The surface covered by this nanobody lies on ParE, a plasmid stabilization system protein from Flavobacterium. It consists of a helical face, with hydrophobic side chains set among polar and charged ones, and an adjoining strand near the N-terminus. All structures and outcomes described here were predicted by computation, and none was measured.

Target sequence: MRKLVLTTLARENLKDVFEFIEAEFGVNSRVKFANKVSKSLNLIVKNPELFPKSELNIRIHKCVITKQSTLYYTYTIKEIKVLSVFDTRQNPSKIKKFI

Starting nanobody: EVQLVESGGGLVQAGDSLRLSCTASGRTFSPGTMAWFRQAPGKEREFVSVIWRSDGDTDYADSVRGRFSISADSAKNTVYLQMNSLKPEDTAVYYCAVGELAVRATAGEPEDYDHWGQGTQVTVSS

A model of the two together, with the target as the first chain:
């Protein structure tokens, strides 16, 4: 089983999305979102080729978690590295900086 | 914020059993992963056991497999560690930890846990 590593940016991205969802939609929505992220990450660990490559870089894959949230990752033989998480409901002027 | 309180530590003899408890309190927080770590004097904190909320699955460090059992009571926000056939090598401070995500590949990594208890001492004499 490959090791899964979240970058500092990816951890911060997830924290921001969790806090936004809780503030706007409540704790139950945050829990549901956390479950979807968890399922997606477990699928990526089982098969990192499952999700398509990003147009930005052929070594980067993109995993759509929900209609609003996408996770970007790379992988090697030994590890999965989660690079960032993007949610379209956040400030549009800041969205261009996450990739 | 979330507070974790461990209890059940103590001094026992080799071959004895202990049951540790960890209760989460504070604002509503639904951890996807609950785990036990331990740290002996002069050593690094090491993984002991984990339980995932989504399916109730569990895992253990090889050094404790078959002797220790983790369980959870969601109604009480409590995770337990039943420690049987204790050895002097099990002497350590035992820490409870929780993480929001339920990802199997990160279970042994302390940096992937969001909240930690203050620990409870377990001492096993020969």

Residues are numbered sequentially along each chain, without an antibody numbering scheme. At the start, the binder's CDR3 supplied most of the interface, running from the target's Phe18 and Arg30 past Ser38 and Asn42 to Leu4 and Arg11. CDR1 lay against the target's Glu22, Val27 and Val31.

## Variant 1: Arg104→Lys

With Arg104→Lys in CDR3, the design ranked about level with the start, and the change was not kept. Both residues hydrogen-bonded to the target's Asn42 through their backbone, which probably explains why one long, basic side chain could stand in for another.

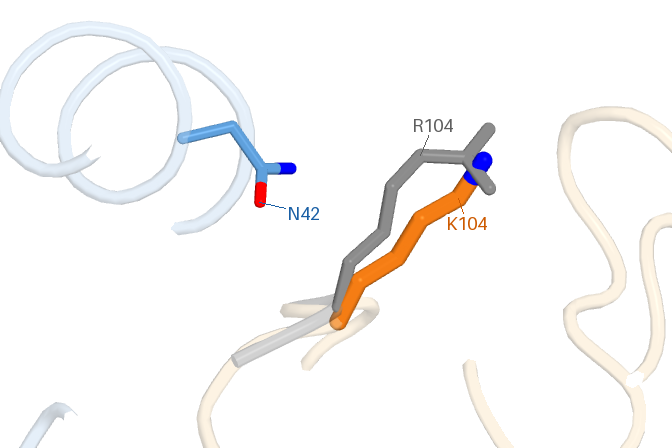
Arg104→Lys beside the target's Asn42, with the old side chain in gray, the new one in orange and the target in blue. The close-ups each come from a single predicted structure, whose polar contacts are dashed; a bond that most other predictions lack is treated as absent in the text.

## Variant 2: Arg104→Gly

Arg104→Gly ranked far lower than the starting design. The nanobody could not be placed reliably on the target, so the fate of the bond to the target's Asn42 is unknown. Glycine can form the same backbone bond, but its flexibility may have unsettled the loop.

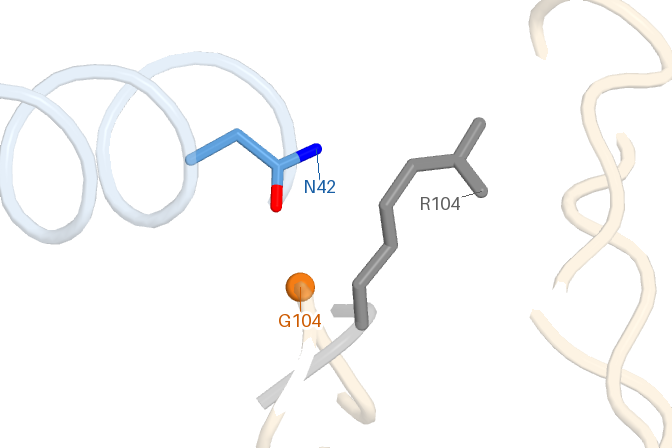
Arg104→Gly, shown with the target's Asn42.

## Variant 3: Leu101→Phe/Thr106→Trp

The CDR3 pair Leu101→Phe/Thr106→Trp was predicted to impair binding and was dropped. Leu101 had rested on the target's Phe18, Ala34 and Val37, and phenylalanine added Leu14 and Ser38. Trp106 stayed against the target's Leu4 and gained a hydrogen bond to its backbone. However, the binder's Glu100 lost its packing on Phe18, suggesting that the extra bulk displaced a useful neighbor.

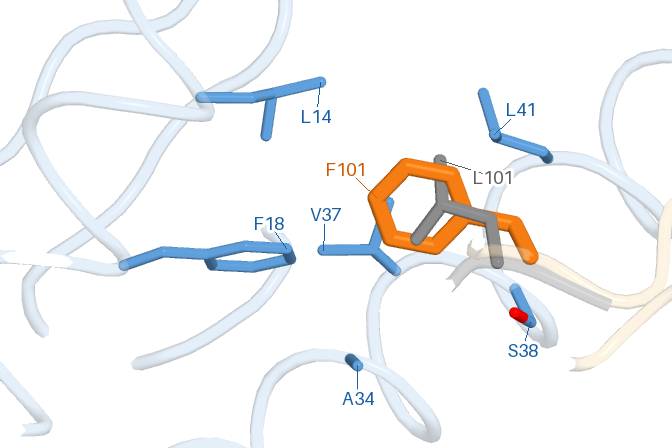
Leu101→Phe among the target's Leu14, Phe18, Ala34 and Val37.

## Variant 4: Ala102→Ser/Asp112→Gln

Ala102→Ser/Asp112→Gln, both in CDR3, ranked higher and became the best design so far. Serine preserved alanine's backbone hydrogen bonds to the target's Ser38 and Asn42. Gln112 gave up aspartate's salt bridge to the target's Arg11 without finding a lasting partner. These contacts do not explain the gain, and this variant alone cannot assign it to either change.

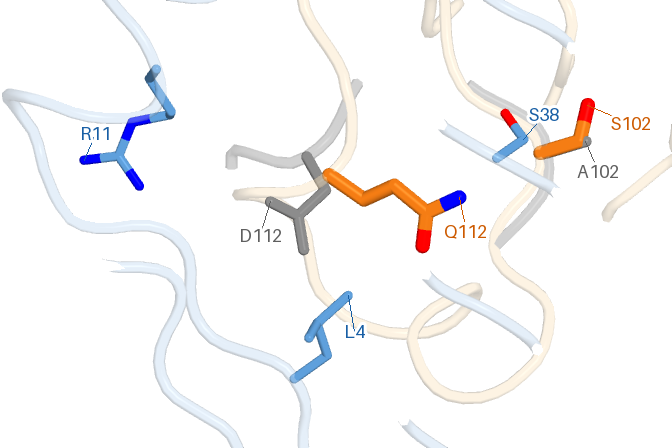
Ala102→Ser/Asp112→Gln with the target's Leu4, Arg11 and Ser38.

## Variant 5: Ser30→Arg/Leu101→Phe

Combining CDR1 and CDR3 changes, Ser30→Arg/Leu101→Phe ranked far lower than the best design so far. The new arginine lay against the target's Val31, which serine had only grazed. Phe101 reached the target's Leu14 and retained Phe18 and Val37, but lost Ala34. Both variants containing Phe101 fared worse, hinting that the ring fits this patch poorly, although neither tested it alone.

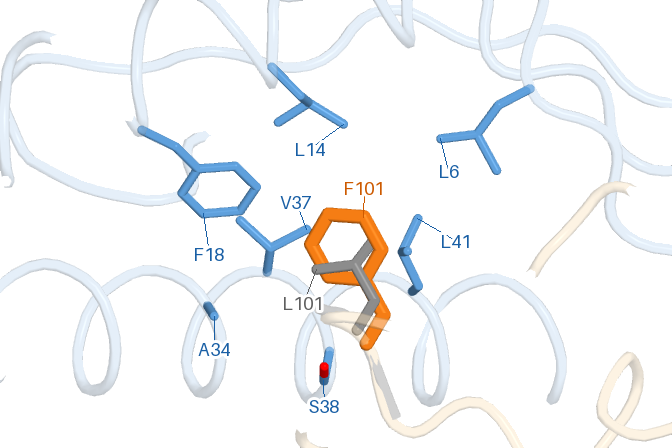
Leu101→Phe with nearby target residues, including Leu14, Phe18, Ala34 and Val37.

## Variant 6: Ser30→Phe/Ser102→Arg

Predicted binding was impaired by Ser30→Phe/Ser102→Arg, so both serines stayed. Phe30 lost serine's faint contact with the target's Val31. Arg102 kept the backbone bonds to the target's Ser38 and Asn42 and added a hydrogen bond to Asn35, while the binder's Leu101 came away from the target's Ala34. The new bond may not have repaid the disturbed packing.

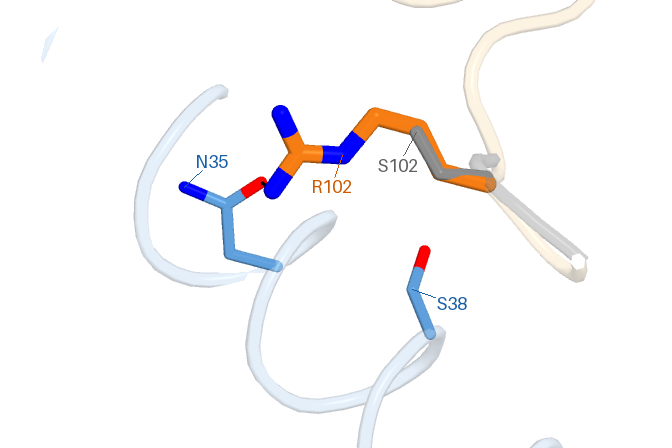
Ser102→Arg next to the target's Asn35 and Ser38.

## Variant 7: Pro31→Ile

Pro31→Ile in CDR1 was predicted to improve binding and was carried forward. Neither residue made a persistent contact with the target, but the binder's nearby Phe29 now settled against the target's Val27. The benefit was probably indirect: removing proline's backbone constraint may have let the loop present that ring better.

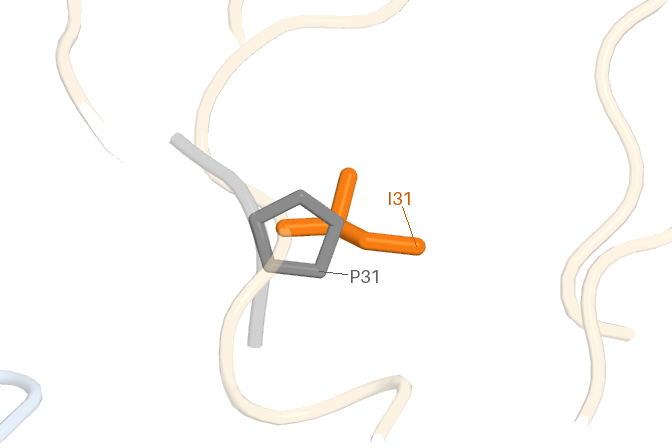
Pro31→Ile, with no target residue near enough to be drawn.

## Variant 8: Glu100→Phe

The design ranked far lower with Glu100→Phe in CDR3. Glutamate had both leaned on the target's Phe18 and formed a salt bridge with its Arg30. Phenylalanine did neither and lay against the target's Lys15 instead. A salt bridge appeared between the binder's Asp114 and the target's Arg11, but apparently could not make up the loss.

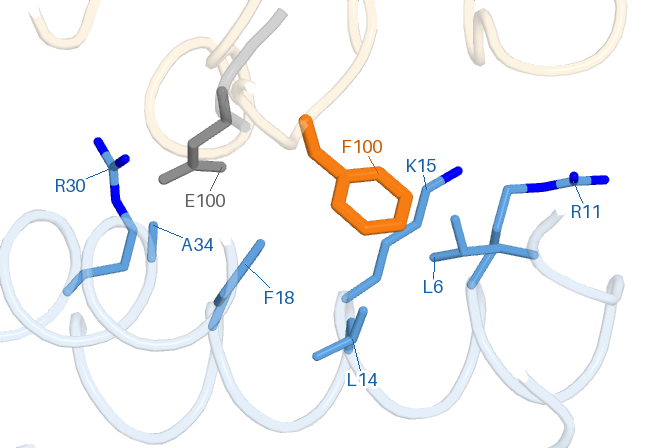
Glu100→Phe with the target's Lys15, Phe18, Arg30 and their neighbors.

## Variant 9: Leu101→Ile

Leu101→Ile ranked lower, and leucine was retained. In the best design so far it touched the target's Ala34 and Val37, whereas isoleucine touched Phe18 and Val37. The two side chains match in size and are similarly hydrophobic, so shape is the likely cause, with isoleucine branching closer to the backbone.

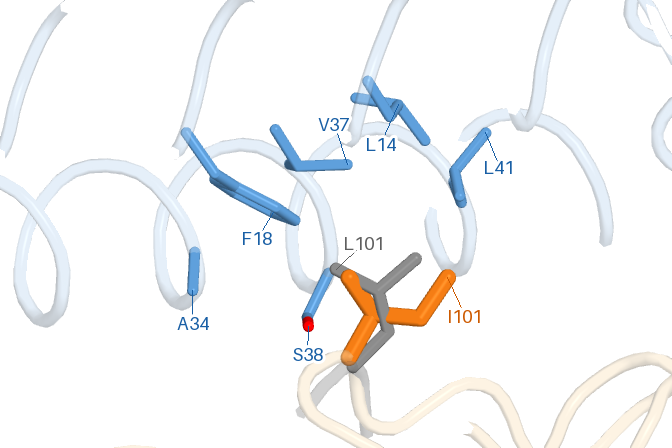
Leu101→Ile amid the target's Phe18, Ala34, Val37 and surrounding residues.

## Variant 10: Val103→Ala

Trimming CDR3 with Val103→Ala was predicted to impair binding. Alanine still met the target's Leu41, as valine had, so no partner was lost. A lone methyl group presumably buried less of that hydrophobic side chain.

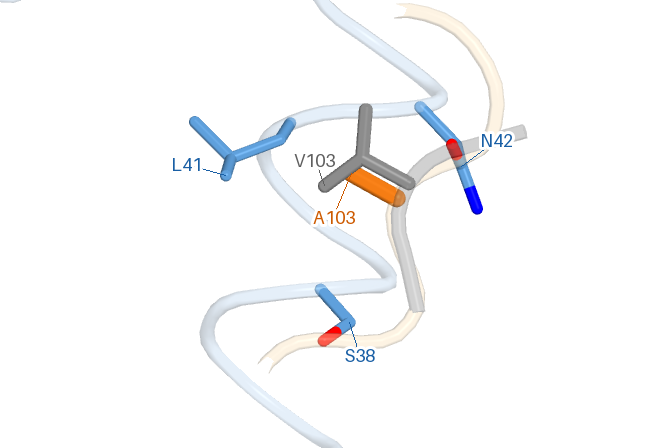
Val103→Ala opposite the target's Ser38, Leu41 and Asn42.

## Variant 11: Glu111→Ser

Glu111→Ser in CDR3 ranked higher and joined the best design so far. Glutamate had no stable partner by this stage, while serine's backbone hydrogen-bonded to the target's Arg11. Elsewhere, the binder's Leu101 reached the target's Leu6, and the binder's Ala105 gained packing against Lys3 and a backbone-to-backbone hydrogen bond with Leu4. The smaller, neutral residue may have allowed the loop to settle along the target's strand.

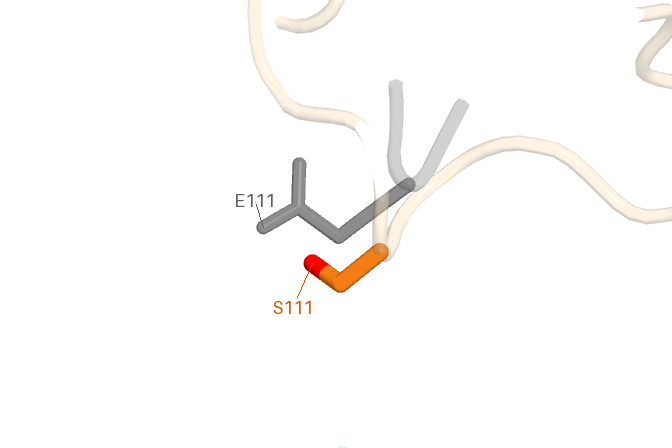
Glu111→Ser, with no target residue within drawing distance.

## Variant 12: Phe29→Trp/Glu100→Arg

A large drop in rank followed Phe29→Trp/Glu100→Arg. Phe29 had been seated on the target's Val27, but tryptophan only brushed Val31. Arg100 stayed against the target's Phe18 and lost the salt bridge to its Arg30. Replacing an acid with a base near that arginine is a plausible cause, though the CDR1 change may share the blame.

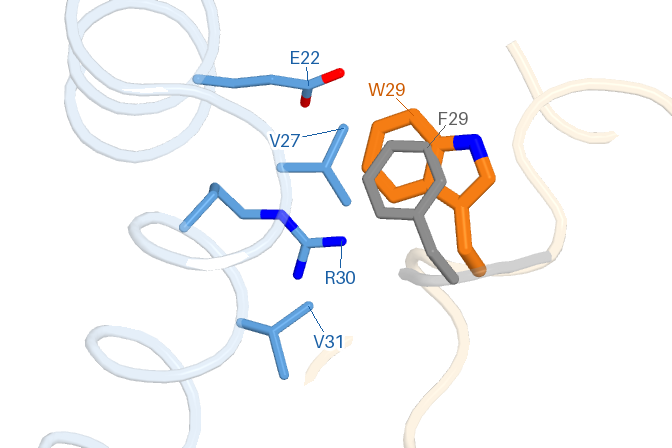
Phe29→Trp near the target's Glu22, Val27, Arg30 and Val31.

## Variant 13: Gly99→Leu

Gly99→Leu in CDR3 left the ranking essentially unchanged and was not adopted. Glycine had made no consistent contact, and leucine just skimmed the target's Arg11, while the binder's Leu101 lost touch with the target's Leu6. There seemed to be room for a side chain here, but little for it to hold.

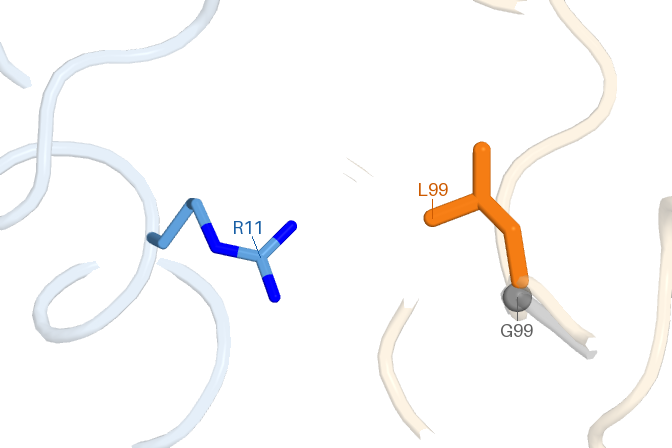
Gly99→Leu alongside the target's Arg11.

## Variant 14: Gln112→Asp

Restoring the starting residue with Gln112→Asp was predicted to impair binding, so glutamine stayed. By now Gln112 lay against the target's Val5 and Leu6, hydrogen-bonded to the Leu6 backbone, and used its own backbone to bond with Arg11. Aspartate exchanged all this for a salt bridge to Arg11.

The binder's Ser111 gained a hydrogen bond to that arginine, and its Leu101 shifted from the target's Leu6 to Phe18. The binder's Ala105 lost its Lys3 contact and its backbone bond with Leu4. In this setting, a neutral amide that engaged the strand appeared to be worth more than the charge pair.

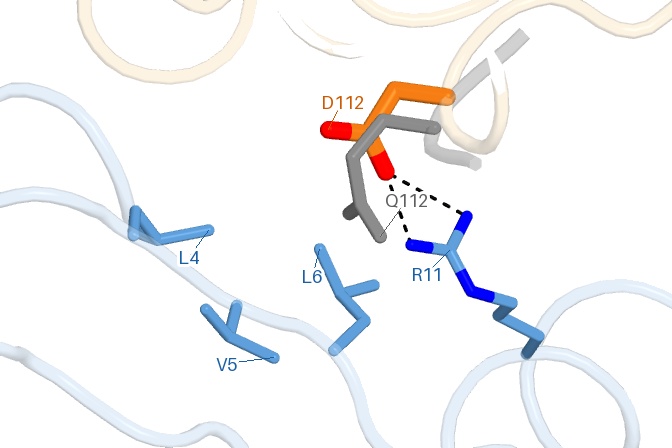
Gln112→Asp with the target's Leu4, Val5, Leu6 and Arg11.

## Variant 15: Gly99→Leu/Gly108→Arg

Gly99→Leu/Gly108→Arg made no appreciable difference to the ranking, and both glycines were kept. Neither CDR3 position held a regular contact with the target before or after, which may be why added bulk and charge were tolerated without benefit.

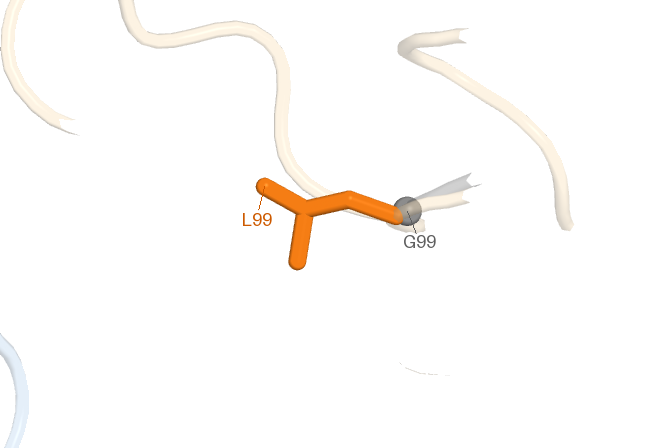
Gly99→Leu, with no target residue close enough to appear.

## Variant 16: Glu100→Trp/Ser111→Tyr

Glu100→Trp/Ser111→Tyr was predicted to impair binding severely. Trp100 rested on the target's Lys15 and Phe18 but could not replace the salt bridge to its Arg30. Tyr111 kept the backbone bond to the target's Arg11, spread over Lys3, Leu4 and Val5, and hydrogen-bonded to the Leu4 backbone. Meanwhile, the binder's Leu101 and Ala105 lost the strand contacts that had arrived with Ser111. Either the missing charge or crowding at the strand could account for the result.

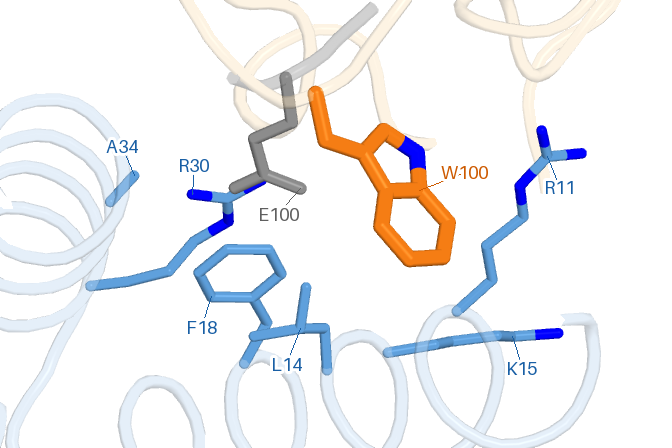
Glu100→Trp among target residues including Lys15, Phe18 and Arg30.

## The best design and what the target favors

The best design overall was variant 11, which carried Pro31→Ile/Ala102→Ser/Glu111→Ser/Asp112→Gln. It ranked far higher than the start, and its interface was predicted with confidence.

Final nanobody: EVQLVESGGGLVQAGDSLRLSCTASGRTFSIGTMAWFRQAPGKEREFVSVIWRSDGDTDYADSVRGRFSISADSAKNTVYLQMNSLKPEDTAVYYCAVGELSVRATAGEPSQYDHWGQGTQVTVSS

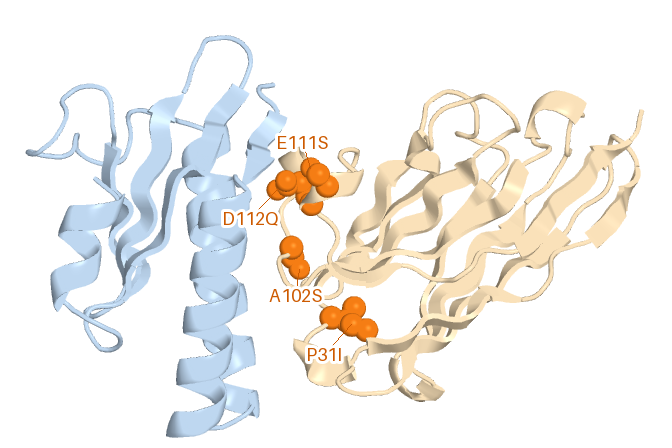
The final complex, with the target in pale blue, the binder in pale orange and the side chains that differ from the start as orange spheres.

On the helical face, the predictions favor an acid at binder position 100, where glutamate paired with the target's Arg30 and leaned on Phe18. They favor medium-sized aliphatic side chains nearby: Leu101 against the target's Leu6 and Val37, and Val103 against its Ser38 and Leu41. Binder positions 102 and 104 bonded through their backbones, with serine retained at the former and arginine or lysine acceptable at the latter. In CDR1, Arg27 paired with the target's Glu22, and Phe29 met the target's Val27 once isoleucine replaced Pro31.

Along the target's strand, the predictions favor a small, neutral serine at binder position 111 and glutamine at 112. In that arrangement the binder's Ala105 bonded to the Leu4 backbone, while its Glu109 and Asp114 paired with the target's Lys3 and Arg11, respectively.

They argue against aromatic or basic residues at binder position 100, isoleucine and probably phenylalanine at 101, alanine at 103, glycine at 104 and aspartate at 112. Bulky replacements at the interface deserve particular caution, since variants that gained contacts this way repeatedly lost existing ones and ranked lower.